# Fitting a minibinder to a DUF2958 domain-containing protein

How can a small helical protein cover a surface where oily and charged groups lie side by side? Burying nonpolar side chains is favorable, but stripping water from a charge is costly. This site on the target, a DUF2958 domain-containing protein, poses that problem to a 91-residue minibinder. All structures and outcomes here are computed predictions, untested by experiment.

Target sequence: MELMTREMEGKLKSFPFYSQDGKGDDAIVVMKFFNPYGLGTWYVLEAEKQENGDYLFFGYVESPITPEFNEYGYFSLSELENLKIPIKINGITVSYGRIERDLYFERVRIGDIIGN

Starting binder sequence: MEKAKLNMNKERLEKLKSLKSPEEKAEFLYKIFREEFNKIAKEVLESKDSPEEKAKKLLKAREELKEQAYEYLSNGLDKTAFALMIPVKVN

Co-folded model of the target and the binder:
């Protein structure tokens, strides 16, 4: 699946870095990426496009390893695109899964997602 | 800005080697990565640079720290576990 599309780039233009400063839990989640094979969810609040076509996102991440690291932070489009998730049958890796973008995601407050 | 440096002293290297699972190694190394990145991010975000320049500097620091972190991991499973941690950051 393609994580970034022209449509999604258009939606991100209204949410550059600092555009949601001071909003706290009222900040709007623009898009969501997730691991369809387990833990890991990336909620995007703000973004800056790079000259090479990459993006640096600011958002909230539900950690793929432990809830201790459920936190706000920075992550990139290329980091998500480069993740390969081992899919195992009887302990043998038979293929690799990828991070997906939630195609049914609708704009929502971050506070409504994290329970604040 | 100088190249970001992952602070891996002898004690931390010995701790990393003592861990058995890829997940434990990834968690330990991510804490060190997060600590070093947050120091750099504080300086970058407090600067008078444009948002675009700040993002460029943050991406560069992330890549430099990731490259160094991968050098301390001996196999593909350990590297994969660490890569799963990398999108997770603290402000």
């Amino acid at each position: 699946m393609e994580l970034m599309t022209r449509e999604m780039e258009g939606k991100l233009k209204s949410f550059p870095f600092y555009s949601q400063d001071g909003k706290g839990d009222d900040a709007i989640v623009v898009m969501k990426f997730f691991n369809p094979y387990g833990l890991g969810t990336w909620y995007v609040l703000e973004a800056e496009k790079q000259e090479n076509g990459d993006y640096l996102f600011f958002g909230y991440v539900e950690s793929p390893i432990t809830p201790e690291f459920n936190e706000y932070g920075y992550f990139s489009l290329s980091e998500l695109e480069n993740l390969k998730i081992p899919i195992k049958i009887n302990g043998i890796t038979v293929s690799y899964g990828r991070i997906e973008r939630d195609l049914y995601f609708e704009r929502v407050r971050i506070g409504d997602i994290i329970g604040n | 800005m100088e190249k970001a440096k992952l602070n891996m002293n002898k004690e931390r290297l010995e701790k990393l080697k003592s861990l058995k699972s890829p997940e434990e190694k990834a968690e330990f190394l991510y804490k060190i990565f997060r600590e070093e990145f947050n120091k750099i991010a504080k300086e970058v975000l407090e600067s008078k640079d444009s948002p675009e320049e700040k993002a460029k500097k943050l991406l560069k620091a992330r890549e430099e720290l990731k490259e160094q972190a991968y050098e301390y991991l001996s196999n593909g499973l350990d590297k994969t576990a660490f890569a799963l941690m990398i999108p997770v950051k603290v402000n």

Every mutation is in the binder. Each variant is made from, and compared with, the best design so far, called the template.

## Variant 1

The starting template has no reliable placement on the target, so its contacts are unknown. What follows from changing tyrosine 30 to phenylalanine in helix 2 and asparagine 91 to tryptophan in the terminal loop?

Prediction: The variant underperforms in silico. It also lacks a reliable placement, so no contacts explain the result.

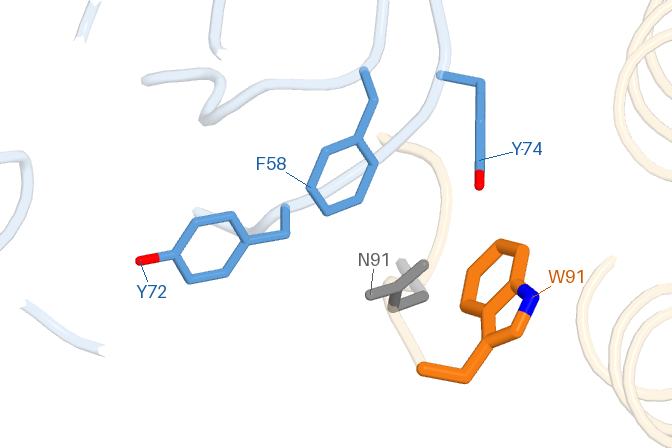
Asparagine 91 to tryptophan, with the old side chain gray, the new one orange, and target Phe58, Tyr72 and Tyr74 blue. Only one of the repeated predictions is pictured each time, with dashes for its possible hydrogen bonds; a bond that most other predictions lack is treated as absent in the text.

## Variant 2

What is the effect of glutamate 52 to tyrosine in helix 3, together with lysine 89 to tyrosine in the terminal loop?

Prediction: The ranking is about the same, and the template stays. Trading these two charges for aromatic rings leaves the binder's position unresolved.

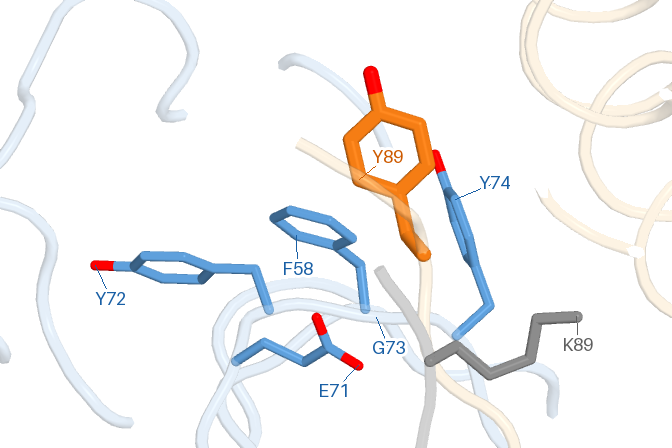
Lysine 89 to tyrosine, with target Phe58, Glu71, Tyr72 and Tyr74.

## Variant 3

How does the design respond to leucine 58 to phenylalanine and arginine 62 to glycine, both in helix 3?

Prediction: It ranks lower, still without a defined interface. Glycine may loosen the helix, but the two effects cannot be separated.

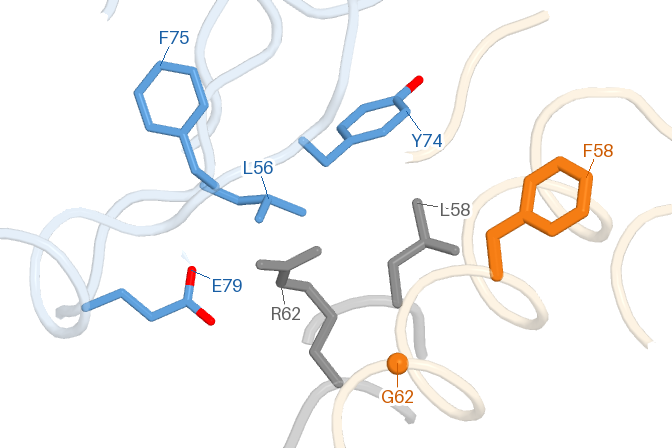
Arginine 62 to glycine and leucine 58 to phenylalanine, with target Leu56, Tyr74, Phe75 and Glu79.

## Variant 4

Also in helix 3, what comes of proline 51 to alanine with leucine 59 to valine?

Prediction: This pair underperforms in silico. The docking remains too uncertain to supply a reason.

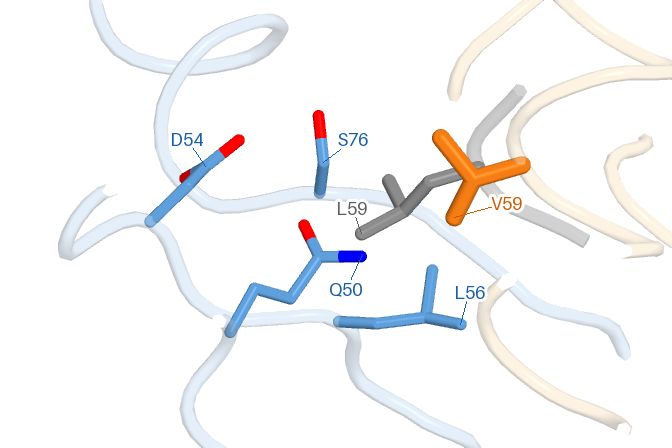
Leucine 59 to valine, with target Gln50, Asp54, Leu56 and Ser76.

## Variant 5

What happens with arginine 34 to valine in helix 2 and alanine 83 to proline in helix 4?

Prediction: The variant ranks lower. No dependable contacts emerge, and although proline can disrupt a helix, either mutation could be responsible.

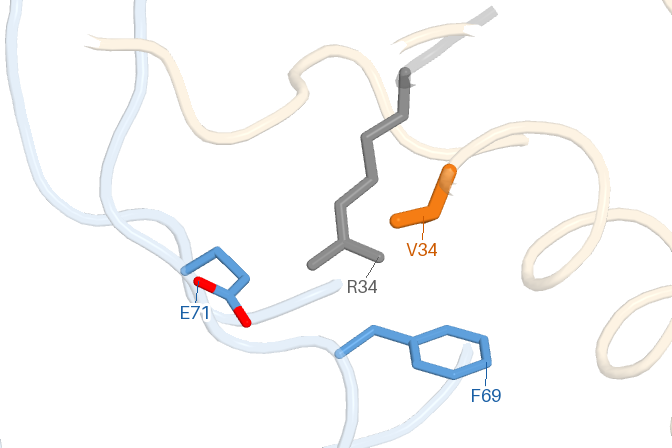
Arginine 34 to valine, with target Phe69 and Glu71.

## Variant 6

How does the design fare with leucine 45 to lysine in helix 2 and leucine 59 to phenylalanine in helix 3?

Prediction: It far outperforms the start in silico and becomes the template, carrying both mutations forward. The binder now has a defined placement. Its Lys45 rests against target Tyr18 and forms a salt bridge with target Asp21, while its Phe59 covers target Gln50, Asn52, Asp54 and Leu56. The charge pair, the broad ring or both may settle the binder in place.

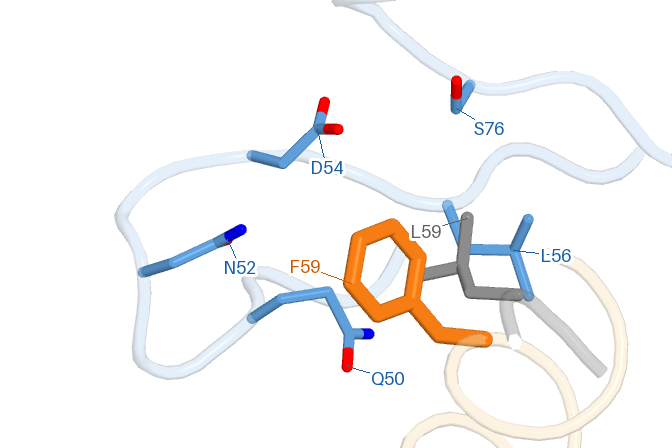
Leucine 59 to phenylalanine, with target Gln50, Asn52, Asp54 and Leu56.

## Variant 7

Binder Ala41 in helix 2 grazes target Tyr74, and binder Ala55 in helix 3 sits against target Phe17 and Glu48. What follows from alanine 41 to lysine and alanine 55 to glutamine?

Prediction: The modelled interaction gets much weaker, and the binder can no longer be placed reliably. A longer side chain may not fit at position 55, though Lys41 could also be responsible.

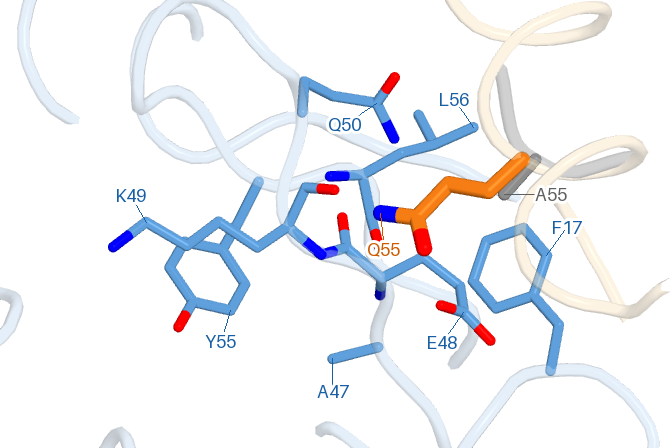
Alanine 55 to glutamine, overlaid on the template's pose, with target Phe17, Glu48 and Leu56.

## Variant 8

Binder Arg62 in helix 3 hydrogen-bonds to the backbone of target Tyr74 and lies against target Glu79 in a salt bridge. What does arginine 62 to lysine do?

Prediction: The ranking is essentially unchanged, and the template keeps arginine. Lys62 makes the same contacts, suggesting that either long, positive side chain can serve. Elsewhere there are gains and losses: binder Thr80 reaches target Pro86, for example, while binder Pro87 loses its backbone hydrogen bond to target Trp42.

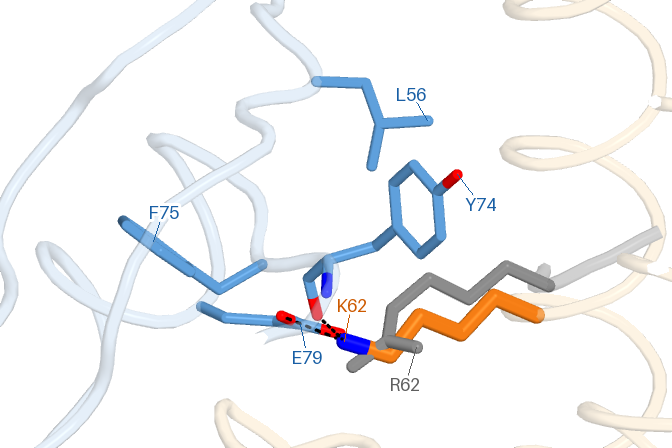
Arginine 62 to lysine, with target Leu56, Tyr74, Phe75 and Glu79.

## Variant 9

In helix 3, binder Glu52 brushes target Glu48, and binder Phe59 covers target Gln50, Asn52, Asp54 and Leu56. What results from glutamate 52 to aspartate with phenylalanine 59 to methionine?

Prediction: The modelled interaction gets weaker. Binder Asp52 sits near the like charge of target Glu48, and binder Met59 trades target Asn52 for Ser76. Charge repulsion, loss of the flat ring or both could account for the decline.

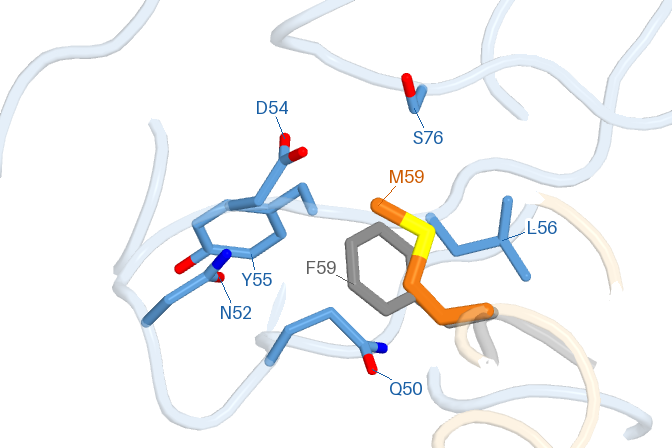
Phenylalanine 59 to methionine, with target Gln50, Asn52, Asp54, Leu56 and Ser76.

## Variant 10

Binder Pro87 in helix 4 makes a backbone hydrogen bond to target Trp42 and touches target Glu79 and Leu83. What is the effect of proline 87 to leucine?

Prediction: The modelled interaction gets stronger, and Leu87 joins the template. It keeps those contacts and adds packing against target Trp42 and Leu80. Leucine probably fills this largely nonpolar patch more completely, and it may also suit the helix better.

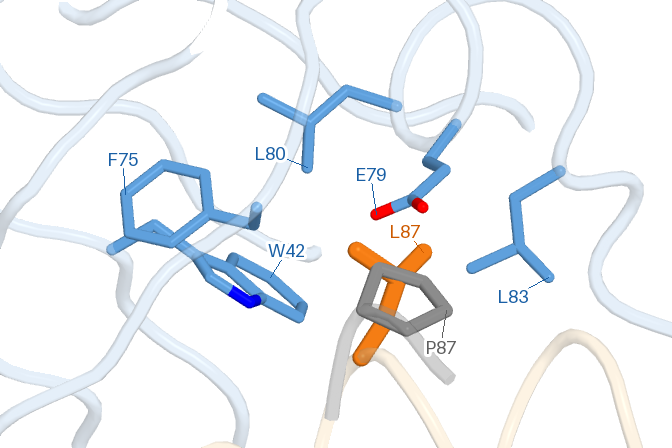
Proline 87 to leucine, with target Trp42, Glu79, Leu80 and Leu83.

## Variant 11

In helix 2, binder Arg34 has no consistent target partner, and binder Val44 only skims target Tyr18. What comes of arginine 34 to tyrosine and valine 44 to isoleucine?

Prediction: The variant ranks higher, and both mutations enter the template. Binder Tyr34 just reaches target Tyr74, while binder Ile44 makes no lasting contact, so direct contacts explain little. The benefit may be indirect: binder Leu58 gains target Phe17 and binder Val90 gains target Glu71, although binder Lys45 stops packing against target Tyr18.

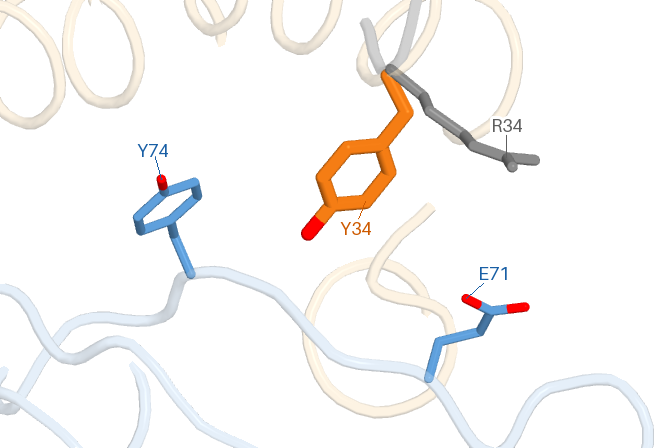
Arginine 34 to tyrosine, with target Glu71 and Tyr74.

## Variant 12

Binder Lys56 in helix 3 forms a salt bridge with target Glu51, and binder Val90 in the terminal loop lies on target Val61, Glu71 and Gly73. How do lysine 56 to tyrosine and valine 90 to tryptophan fare?

Prediction: Together they underperform in silico. Binder Tyr56 merely grazes target Gln50, and binder Trp90 leaves valine's partners for target Ile65. Losing the salt bridge, the compact valine fit or both may outweigh new contacts elsewhere, including a hydrogen bond from binder Tyr34 to target Glu71.

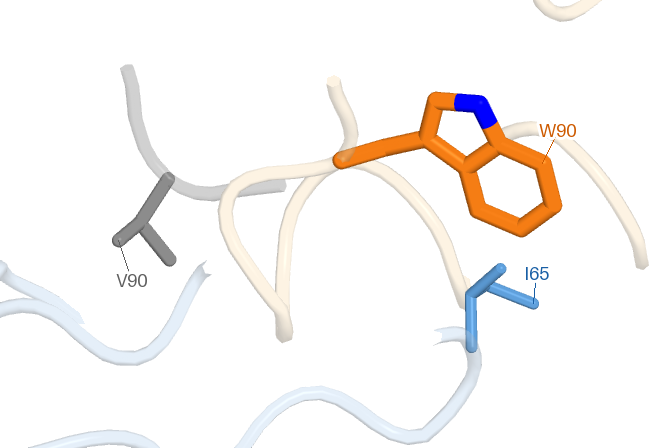
Valine 90 to tryptophan, with target Ile65 and the template overlaid on the variant's pose.

## Variant 13

Binder Arg62 still engages the target's Tyr74 backbone and Glu79 side chain. What does arginine 62 to glutamate do?

Prediction: The design ranks far lower, and its position on the target becomes uncertain. Glutamate cannot donate arginine's hydrogen bond and would face the negative charge of target Glu79. Since lysine is tolerated, positive charge probably matters here.

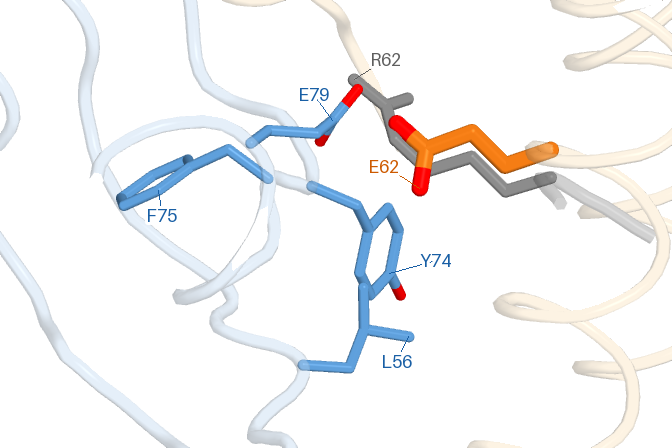
Arginine 62 to glutamate, with target Leu56, Tyr74, Phe75 and Glu79.

## Variant 14

Binder Arg62 and Lys66, a turn apart in helix 3, both form salt bridges with target Glu79. What follows from arginine 62 to valine and lysine 66 to asparagine?

Prediction: The modelled interaction gets far weaker, leaving no trustworthy docking. Removing both positive partners of target Glu79 is a likely cause, though each mutation's share is unknown.

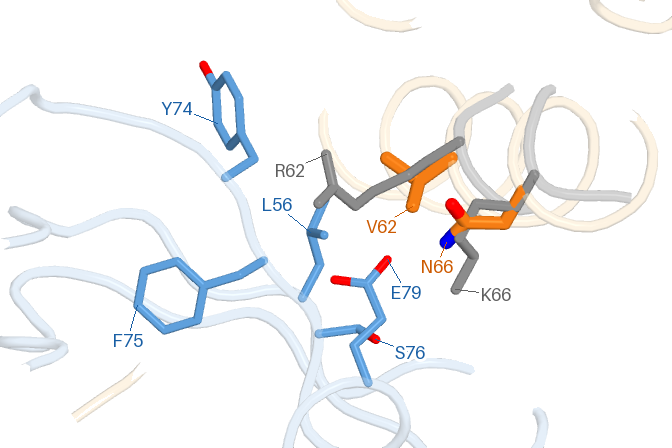
Arginine 62 to valine and lysine 66 to asparagine, overlaid on the template's pose, with target Tyr74, Ser76 and Glu79.

## Variant 15

Binder Arg62 meets target Tyr74 and Glu79, while binder Leu87 now nestles against target Trp42, Glu79 and Leu80. What happens with arginine 62 to phenylalanine and leucine 87 to proline?

Prediction: The variant underperforms heavily in silico and loses its defined placement. Proline ranks below leucine but allows docking in an earlier template, so the loss of arginine's charge and hydrogen bond probably contributes.

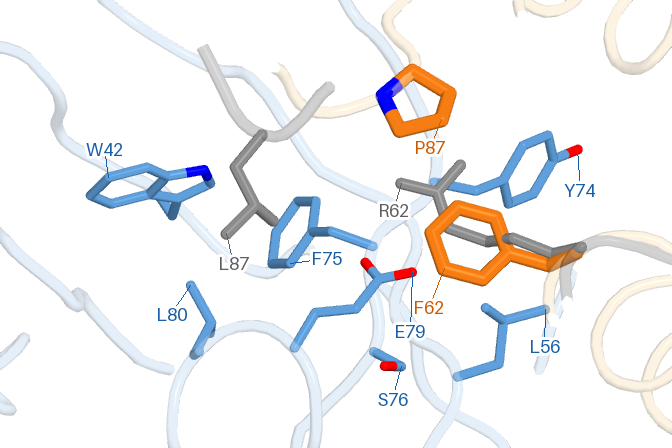
Leucine 87 to proline and arginine 62 to phenylalanine, overlaid on the template's pose, with target Trp42, Tyr74, Glu79 and Leu80.

## Variant 16

Binder Leu84 in helix 4 leans on target Leu83, and binder Asn91 at the chain's end lightly contacts target Glu71. What results from leucine 84 to lysine with asparagine 91 to leucine?

Prediction: This design ranks much lower, with no dependable interface. Putting a charge into a contact between two leucines is plausibly costly, but an effect of binder Leu91 cannot be excluded.

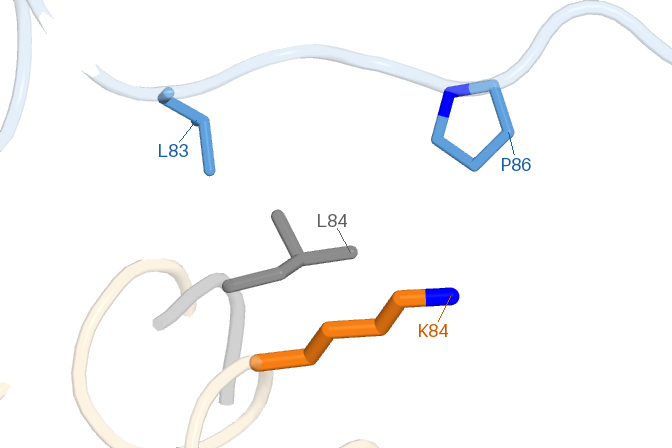
Leucine 84 to lysine, with target Leu83 and Pro86.

## Variant 17

Binder Leu87 touches target Trp42, Glu79 and Leu80, and its backbone hydrogen-bonds to that tryptophan. What is the effect of leucine 87 to histidine?

Prediction: The modelled interaction gets much weaker. The binder shifts, bringing its His87 against target Val61 and its Leu84 and Met85 against target Ile65. Binder Arg62 no longer packs against target Glu79, nor binder Val88 against target Trp42. The polar ring seems poorly suited to the patch that leucine occupies.

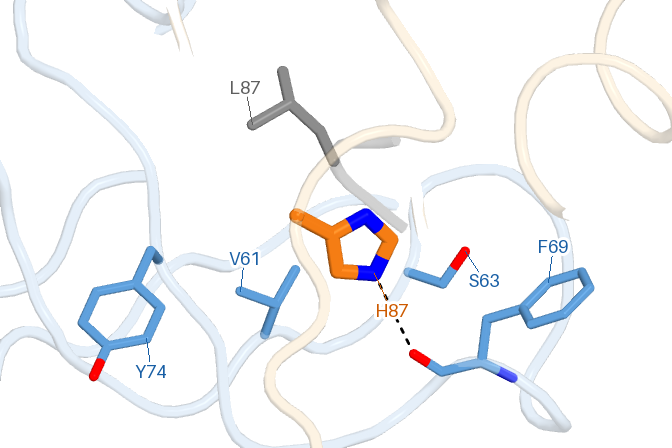
Leucine 87 to histidine, with target Val61, Ser63, Phe69 and Tyr74 and the template overlaid on the variant's pose.

## Variant 18

Starting from the same contacts with target Trp42, Glu79 and Leu80, how does leucine 87 to tyrosine fare?

Prediction: It ranks far lower. Binder Tyr87 touches target Trp42, Val61, Phe75, Glu79 and Leu83 and hydrogen-bonds to that glutamate's backbone, but it misses target Leu80. Meanwhile binder Val88 loses target Trp42, and binder Val90 loses target Val61 and Glu71. The bulky ring probably makes its contacts at its neighbors' expense.

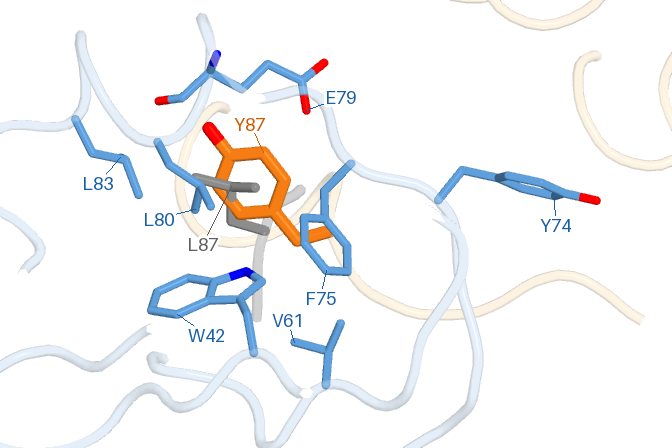
Leucine 87 to tyrosine, with target Trp42, Val61, Phe75, Glu79, Leu80 and Leu83.

## Variant 19

Binder Leu58 in helix 3 sits among target Phe17, Leu56 and Tyr74. What does leucine 58 to glutamine do?

Prediction: The variant underperforms by a wide margin in silico and cannot be docked with confidence. Glutamine is similar in size to leucine, so the likely cost is burying a polar amide among nonpolar groups.

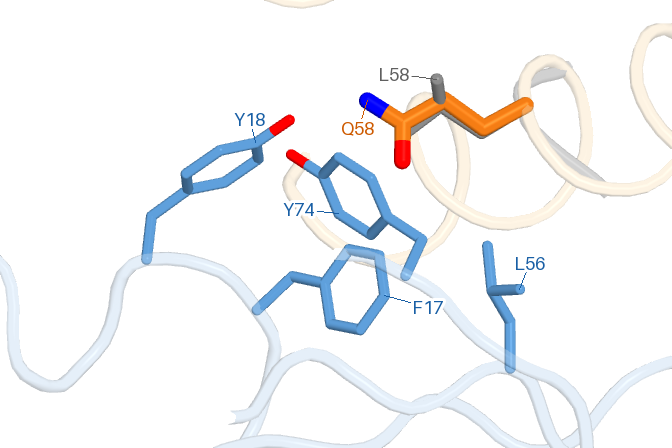
Leucine 58 to glutamine, overlaid on the template's pose, with target Phe17, Tyr18, Leu56 and Tyr74.

## The resulting design

Variant 11 is the best overall, ranking far above the start with a confidently predicted interface. It carries arginine 34 to tyrosine, valine 44 to isoleucine, leucine 45 to lysine, leucine 59 to phenylalanine and proline 87 to leucine.

Final binder sequence: MEKAKLNMNKERLEKLKSLKSPEEKAEFLYKIFYEEFNKIAKEIKESKDSPEEKAKKLFKAREELKEQAYEYLSNGLDKTAFALMILVKVN

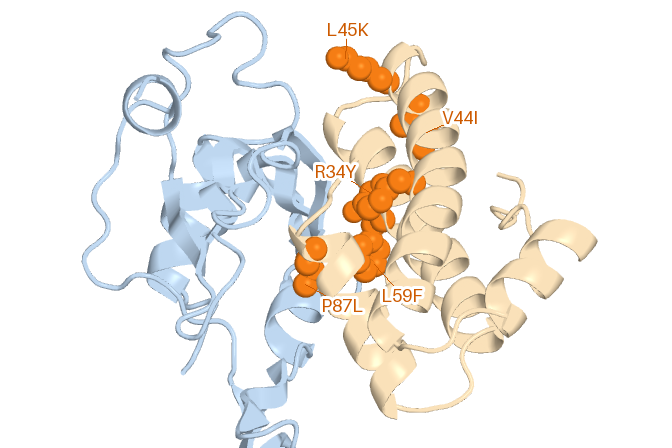
The whole final complex, with the target pale blue, the binder pale orange and the side chains that differ from the start as orange spheres.

## What this target wants from a binder

The predictions favor an interface carried mainly by binder helices 3 and 4 and the terminal loop. In helix 3, they favor a nonpolar Leu58 against target Phe17, Leu56 and Tyr74, and arginine or lysine at position 62 to reach target Glu79 and the Tyr74 backbone. Paired mutations give less direct support to the binder's small Ala55, aromatic Phe59, and positive Lys56 and Lys66, which face target Glu51 and Glu79 respectively.

In helix 4, the predictions favor a medium-sized aliphatic side chain at position 87, against target Trp42 and Leu80: leucine ranks above proline, histidine and tyrosine. Binder Leu84, Val88 and Val90 extend this nonpolar surface, though none is tested alone.

The predictions argue against removing or reversing the positive charge at binder position 62, placing polar groups at 58 or 87, and adding bulk at 87 that displaces neighboring contacts.